# Side-chain changes in a nanobody against an MscS C-terminal domain protein

The target is a bacterial mechanosensitive ion channel MscS C-terminal domain-containing protein.

Target sequence: MPNGEIKVASNLSKFFARVNLNIGIAYNSDLEKVIRVVNKVGNQLAEDKNWKEMIIKPLQFLRVDDFGDSAIIIKILGETKPIKQWDVAGEFRKRLKIAFDKNGIEIPFPQRVIHQAE

Starting nanobody, numbered sequentially along the chain: QVQLQESGGGLVQPGGSLTLSCAASGYTSSIDYMGWFRQAPGKENEGVAAINVDTGYATYADSVKGRFTISRDNAKDTVYLRMNSLKPEDTAIYYCASLIFDRRRISYYPYWGQGTQVTVSS

Every structure and every effect on binding described here comes from computation, not from experiment.

## Step 1: Y33R

In the binder's CDR1, Y33 lies against target F16 and E79 and hydrogen-bonds to E79. With arginine here, predicted binding is greatly reduced. The variant cannot be placed reliably. Arginine could in principle pair with E79, but it probably cannot replace the ring against F16.

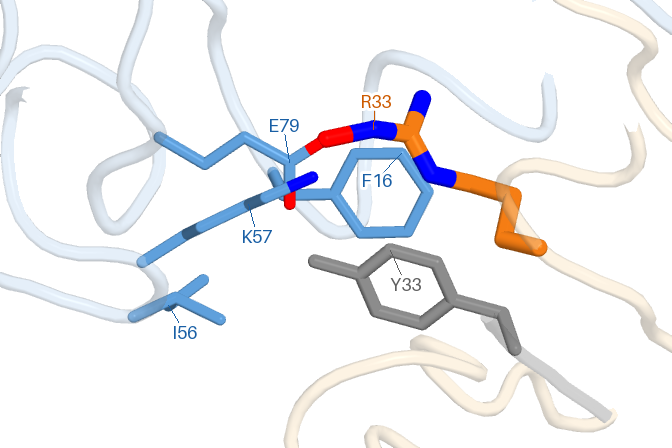
Y33R with target F16, I56, K57 and E79; close-ups show the old side chain in gray, the new one in orange and target residues in blue. These views use one predicted model apiece and draw its polar contacts as dashes; the text counts only contacts that most of the models share.

## Step 2: F101P

Binder F101, in CDR3, rests on target L77. Proline comes out far behind in the prediction, with no dependable pose. It removes a large hydrophobic surface and restricts the backbone, and either could unsettle the loop.

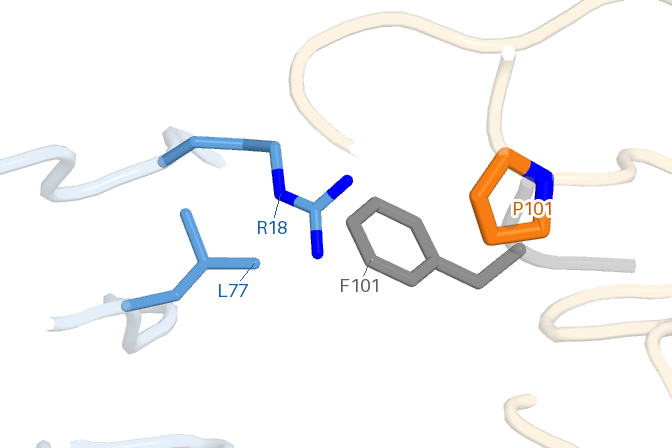
F101P with target R18 and L77.

## Step 3: I106F

Binder I106, also in CDR3, sits among target L62, R63, K75 and L77, and its backbone hydrogen-bonds to R18. Phenylalanine is computed to be strongly unfavorable. Its placement is uncertain, but a rigid ring may fit poorly among these strand residues.

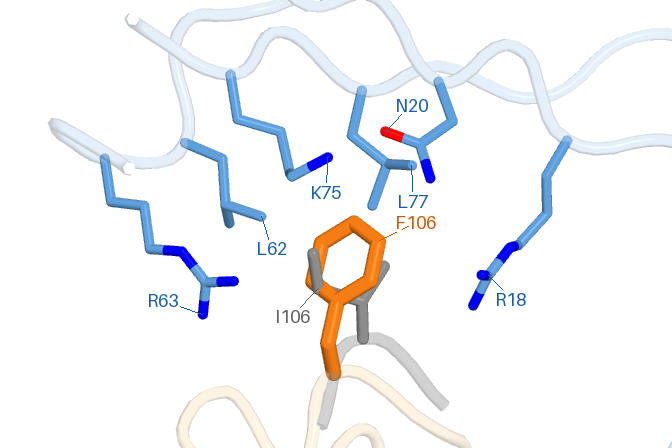
I106F with target R18, N20, L62, R63, K75 and L77.

## Step 4: D32E

D32 in the binder's CDR1 forms a salt bridge with target K57. Lengthening it to glutamate leaves predicted binding essentially unchanged. E32 makes no consistent target contact, and binder I106 loses touch with R63, so the bridge itself seems dispensable when the charge stays. The working design remains the starting sequence.

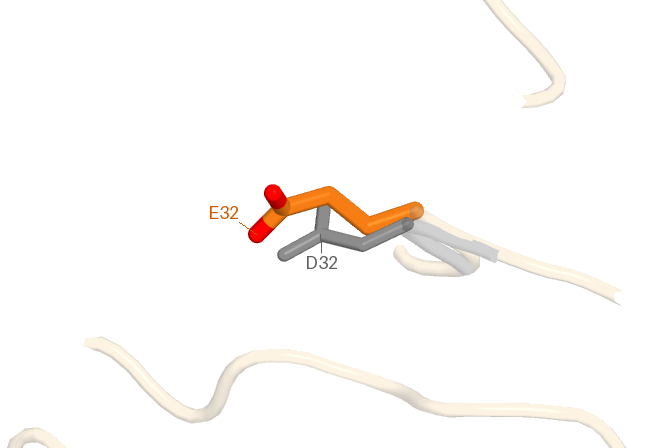
D32E, with the old binder laid onto the new pose and no target residue near enough to draw.

## Step 5: Y108F

Binder Y108, in CDR3, contacts target L12, F16 and E79 and hydrogen-bonds to E79. Predicted binding is reduced with phenylalanine, and the pose becomes uncertain. Only the hydroxyl is removed, which points to its bond with E79 as useful.

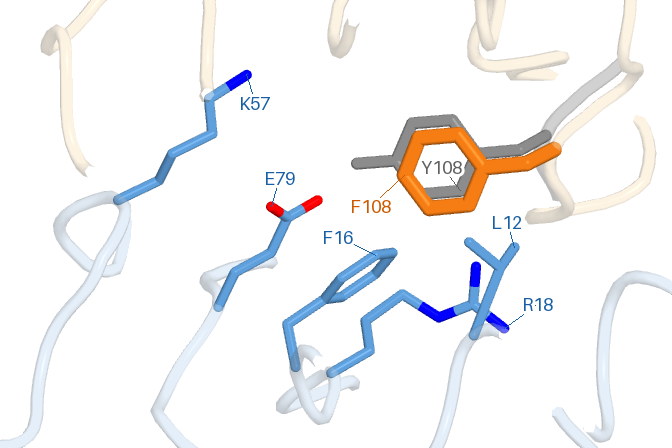
Y108F with target L12, F16, R18, K57 and E79.

## Step 6: T59I

T59 in the binder's CDR2 touches target F15. Isoleucine comes out about level in the prediction and is not kept. It still meets F15, while binder P110 gains target G4, Y95 loses M1 and I106 loses R63. Extra hydrophobicity in this shape apparently adds little.

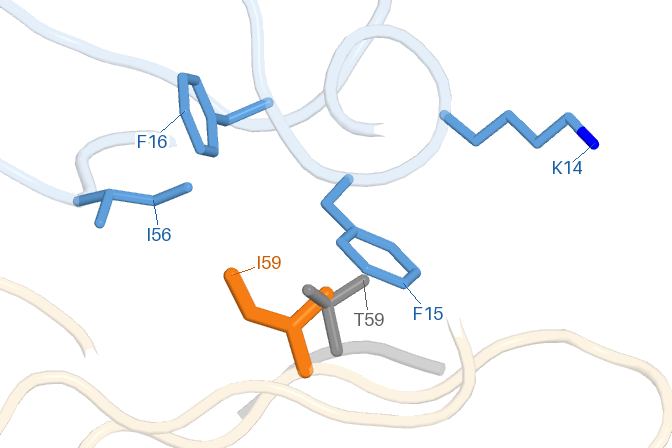
T59I with target K14, F15, F16 and I56.

## Step 7: D32Q

Glutamine replaces the binder aspartate that pairs with target K57. The change is computed to be unfavorable, and no reliable pose emerges. Since the similarly sized glutamate is tolerated, negative charge may matter here more than a particular salt bridge.

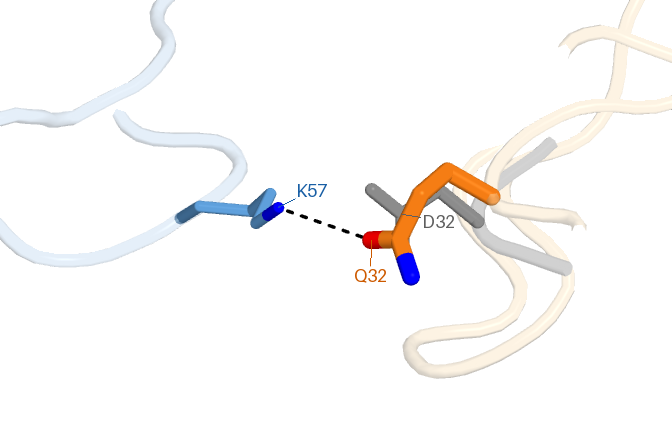
D32Q with target K57.

## Step 8: Y33I

Isoleucine takes the place of binder Y33, which contacts target F16 and bonds to E79. This variant falls behind in the prediction. Its position on the target is unresolved, but hydrophobicity without the ring and hydroxyl seems insufficient.

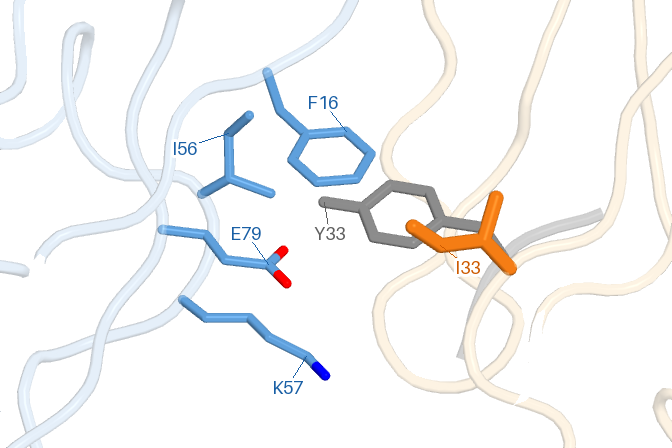
Y33I with target F16, I56, K57 and E79.

## Step 9: D32I/I106V

These binder changes remove the charge facing target K57 and shorten the side chain among L62, R63, K75 and L77. Predicted binding is sharply reduced, without a trustworthy pose. Lost charge and looser packing are both plausible causes, and the pair does not separate them.

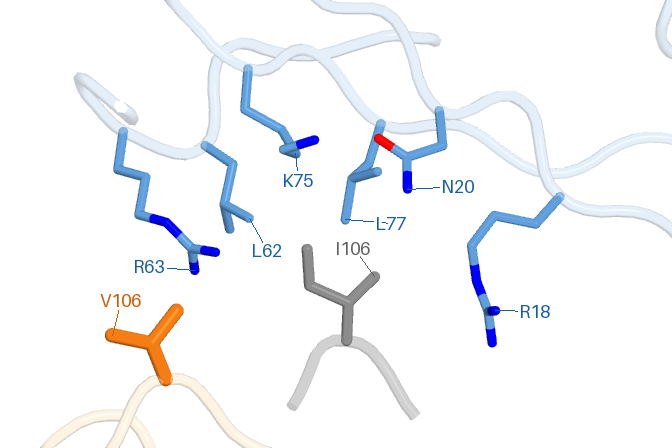
I106V, laid onto the earlier design's pose, with target R18, N20, L62, R63, K75 and L77.

## Step 10: A50F

Binder A50, in CDR2, offers only a methyl group to target F15. Phenylalanine is computed to be favorable, and A50F enters the working design.

F50 reaches both L12 and F15 on a target helix. Binder A61 now touches F15, and Y57 and T59 hydrogen-bond to its backbone, although I106 loses R63 and Y108 no longer lies closely against E79. The ring probably fills space that alanine leaves empty beside this hydrophobic patch.

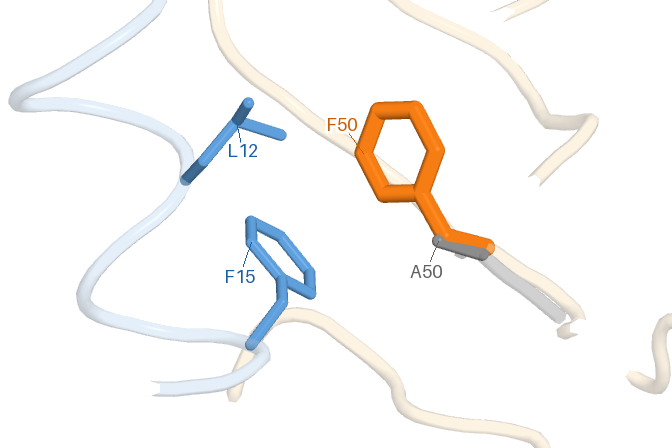
A50F with target L12 and F15.

## Step 11: D32K/R103T

Binder D32 pairs with target K57. R103, in CDR3, lies along target L62, hydrogen-bonds to that residue's backbone and uses its own backbone to bond to R63. The double change comes out far behind in the prediction and cannot be positioned with confidence. Lysine may repel K57, and threonine may be too short to cover L62, but neither effect is isolated.

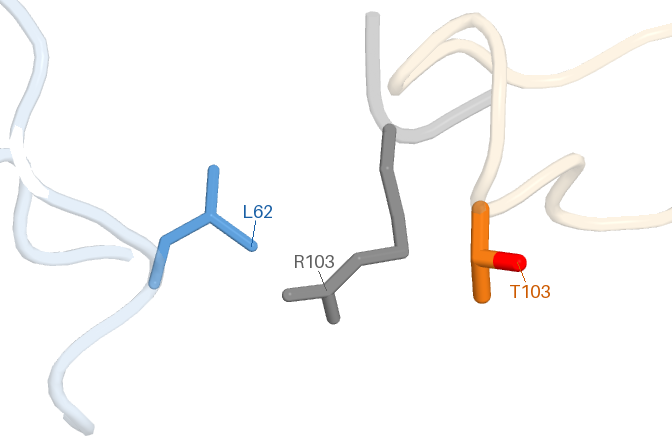
R103T, laid onto the earlier design's pose, with target L62.

## Step 12: N52T/T59L

In the binder's CDR2, N52 only grazes target I56 and K57, while T59 touches F15 and bonds to its backbone. Predicted binding is improved, and both changes join A50F in the working design.

T52 just brushes I56, whereas L59 spans F15 and I56. Binder Y33 gains I56 and K57, and D54 forms a salt bridge with K57. Y33's packing against E79 is lost, as are hydrogen bonds from Y57 to the F15 backbone and from Y108 to K57. Leucine may usefully link these hydrophobic residues, though the credit belongs to the pair.

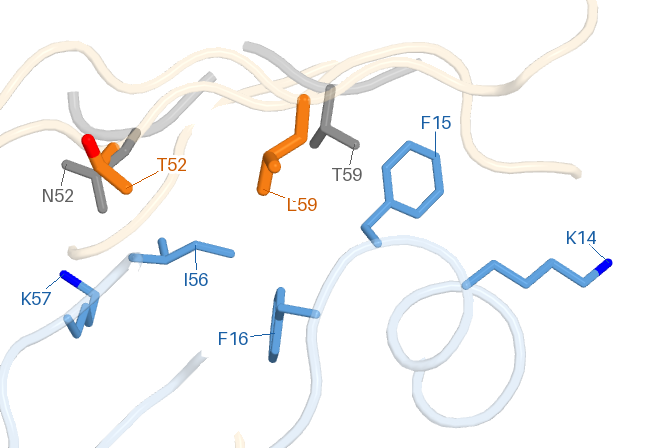
N52T/T59L with target K14, F15, F16, I56 and K57.

## Step 13: F50L/L59Y

Binder F50 covers target L12 and F15, and L59 covers F15 and I56. Together, the replacements are computed to be highly unfavorable. L50 touches F15 and F16 but not L12, while Y59 keeps F15 and I56. Binder A61 loses F15, and Y57 gains a hydrogen bond to K81. Poorer coverage of L12 or crowding by tyrosine could be responsible.

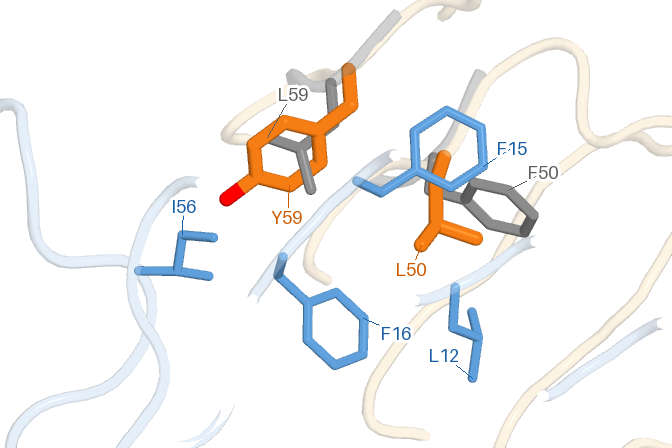
F50L/L59Y with target L12, F15, F16 and I56.

## Step 14: F101Y

This change adds a hydroxyl to the binder ring resting on target L77. Predicted binding is greatly reduced. Y101 still meets L77, and binder Q39 gains a hydrogen bond to the backbone of target N3, so the contacts do not explain the drop. A polar tip may be costly here.

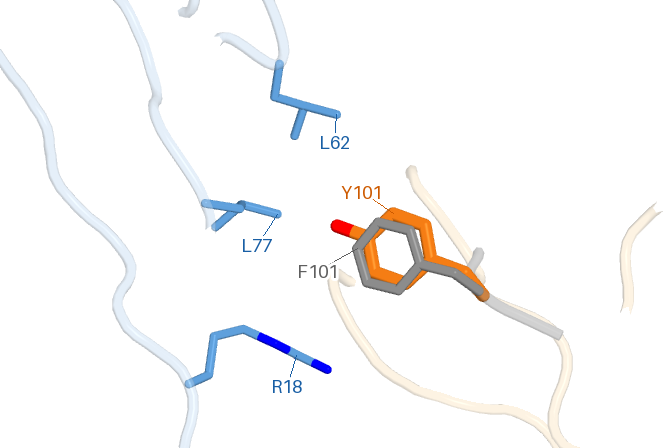
F101Y with target R18, L62 and L77.

## Step 15: Y33V

Binder Y33 now contacts target F16, I56 and K57 and still bonds to E79. Valine comes out far behind in the prediction. It makes no lasting target contact, and the salt bridge from binder D54 to K57 disappears. As with arginine and isoleucine, the likely problem is losing a ring that both packs and presents a hydroxyl.

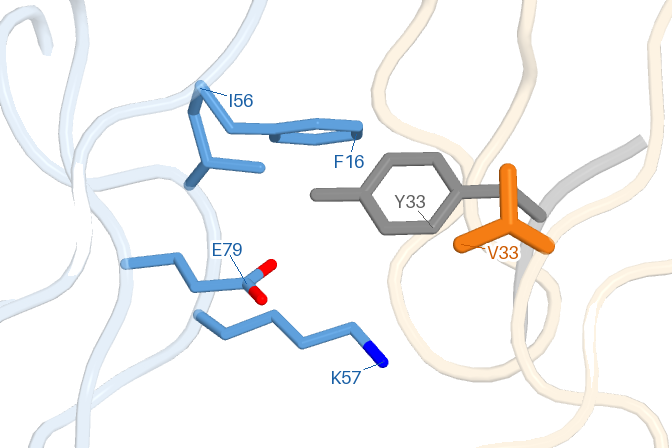
Y33V with target F16, I56, K57 and E79.

## Step 16: L99W

Binder L99, in CDR3, touches target L12. Tryptophan is computed to be strongly unfavorable. It keeps that contact, but the backbone of framework residue G47 loses its hydrogen bond to target N11. The bulky ring may push the helix out of position.

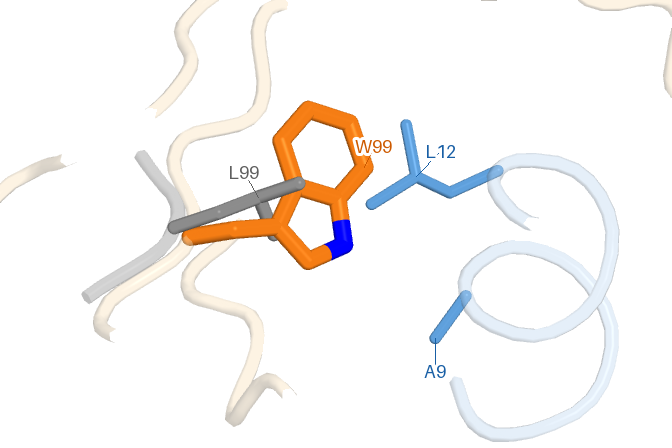
L99W with target A9 and L12.

## Step 17: Y57I

Y57 in the binder's CDR2 contacts target I56 and K81 and hydrogen-bonds to the backbone of E53. Isoleucine comes out ahead in the prediction and is added to the working design. I57 retains only I56, while framework Y95 gains target M1. The contacts do not clearly explain the gain, though a compact nonpolar side chain may sit more easily against this loop.

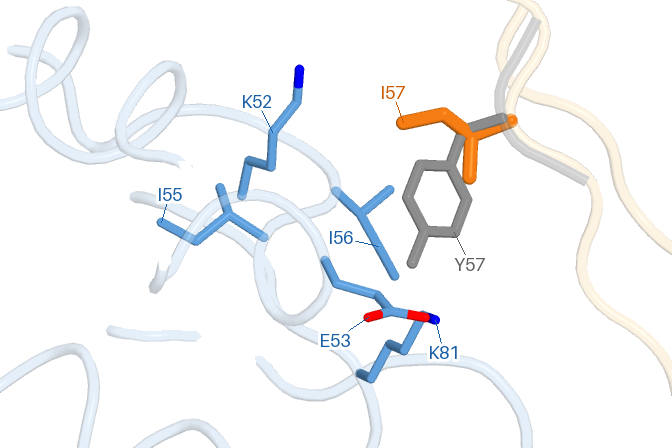
Y57I with target K52, E53, I55, I56 and K81.

## Step 18: Y108W/P110M

In the binder's CDR3, Y108 contacts target L12 and F16 and bonds to E79, while P110 rests on V8. With both enlarged, predicted binding is sharply reduced.

W108 touches I6, V8, F16 and E79, M110 touches I6 and L12, and their backbones bond to those of I6 and G4 respectively. Binder Y33, F37 and L99 also gain contacts. However, position 108 no longer hydrogen-bonds to E79, binder G47 loses its bond to N11, and Y95 and W112 lose P2. The target's N-terminal segment seems to be rearranged at a net cost, which cannot be assigned to either change alone.

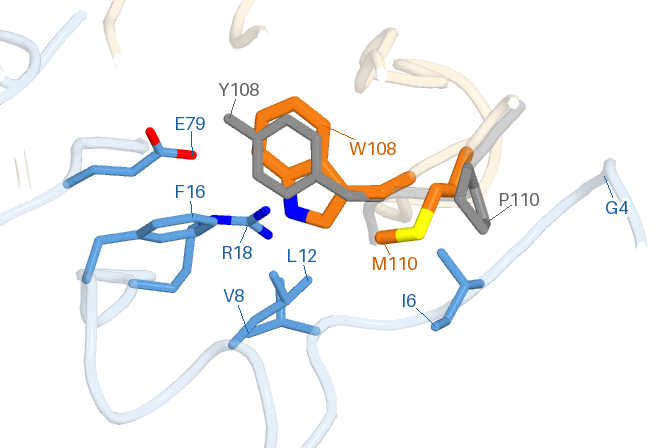
Y108W/P110M with target G4, I6, V8, L12, F16, R18 and E79.

## Step 19: L59P

Binder L59 spans target F15 and I56. The prediction puts proline far behind. P59 keeps F15 but misses I56. Because threonine also falls short of I56, backbone distortion by proline may contribute as well.

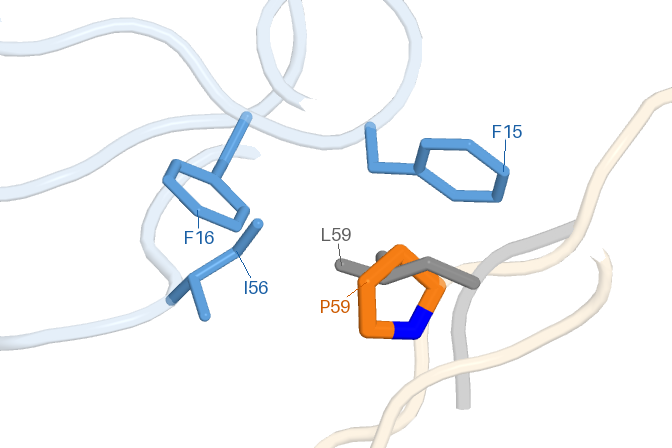
L59P with target F15, F16 and I56.

## The final design: A50F/N52T/Y57I/T59L

The best design carries these CDR2 changes. Its predicted binding is greatly improved over the start, and its interface is modelled with confidence.

Final sequence: QVQLQESGGGLVQPGGSLTLSCAASGYTSSIDYMGWFRQAPGKENEGVAFITVDTGIALYADSVKGRFTISRDNAKDTVYLRMNSLKPEDTAIYYCASLIFDRRRISYYPYWGQGTQVTVSS

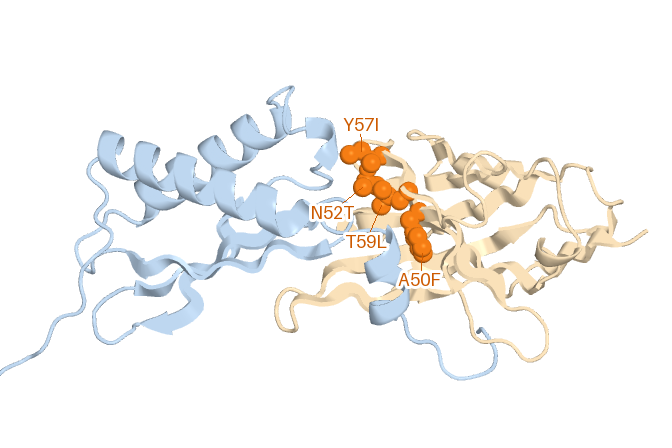
The final complex, with the target in pale blue, the binder in pale orange and the changed side chains as orange spheres.

## What this target wants from a binder

The predictions favor well-fitted nonpolar coverage of target L12, F15 and I56. On the binder, that means phenylalanine at 50, isoleucine at 57 and leucine at 59, the last supported together with T52. Binder Y33 and Y108 are best left as tyrosines, whose rings meet target F16 and whose hydroxyls can bond to E79. Near target K57, the predictions favor an acidic residue at binder 32, and D54 adds a salt bridge.

In CDR3, they favor keeping L99 against target L12, F101 against L77 and I106 among the strand residues. R103 against L62 and P110 against V8 also stay, though each is varied only in a pair. The framework contacts target N11 and the N-terminus, but its residues are untested.

The changes to avoid, by these predictions, are larger rings at binder 99 or 106, proline at 59 or 101, a hydroxyl on the ring at 101, and loss of the charge at 32 or of the tyrosines at 33 and 108. Added bulk is favored where it seems to fill a gap, but extra contacts alone do not ensure better predicted binding.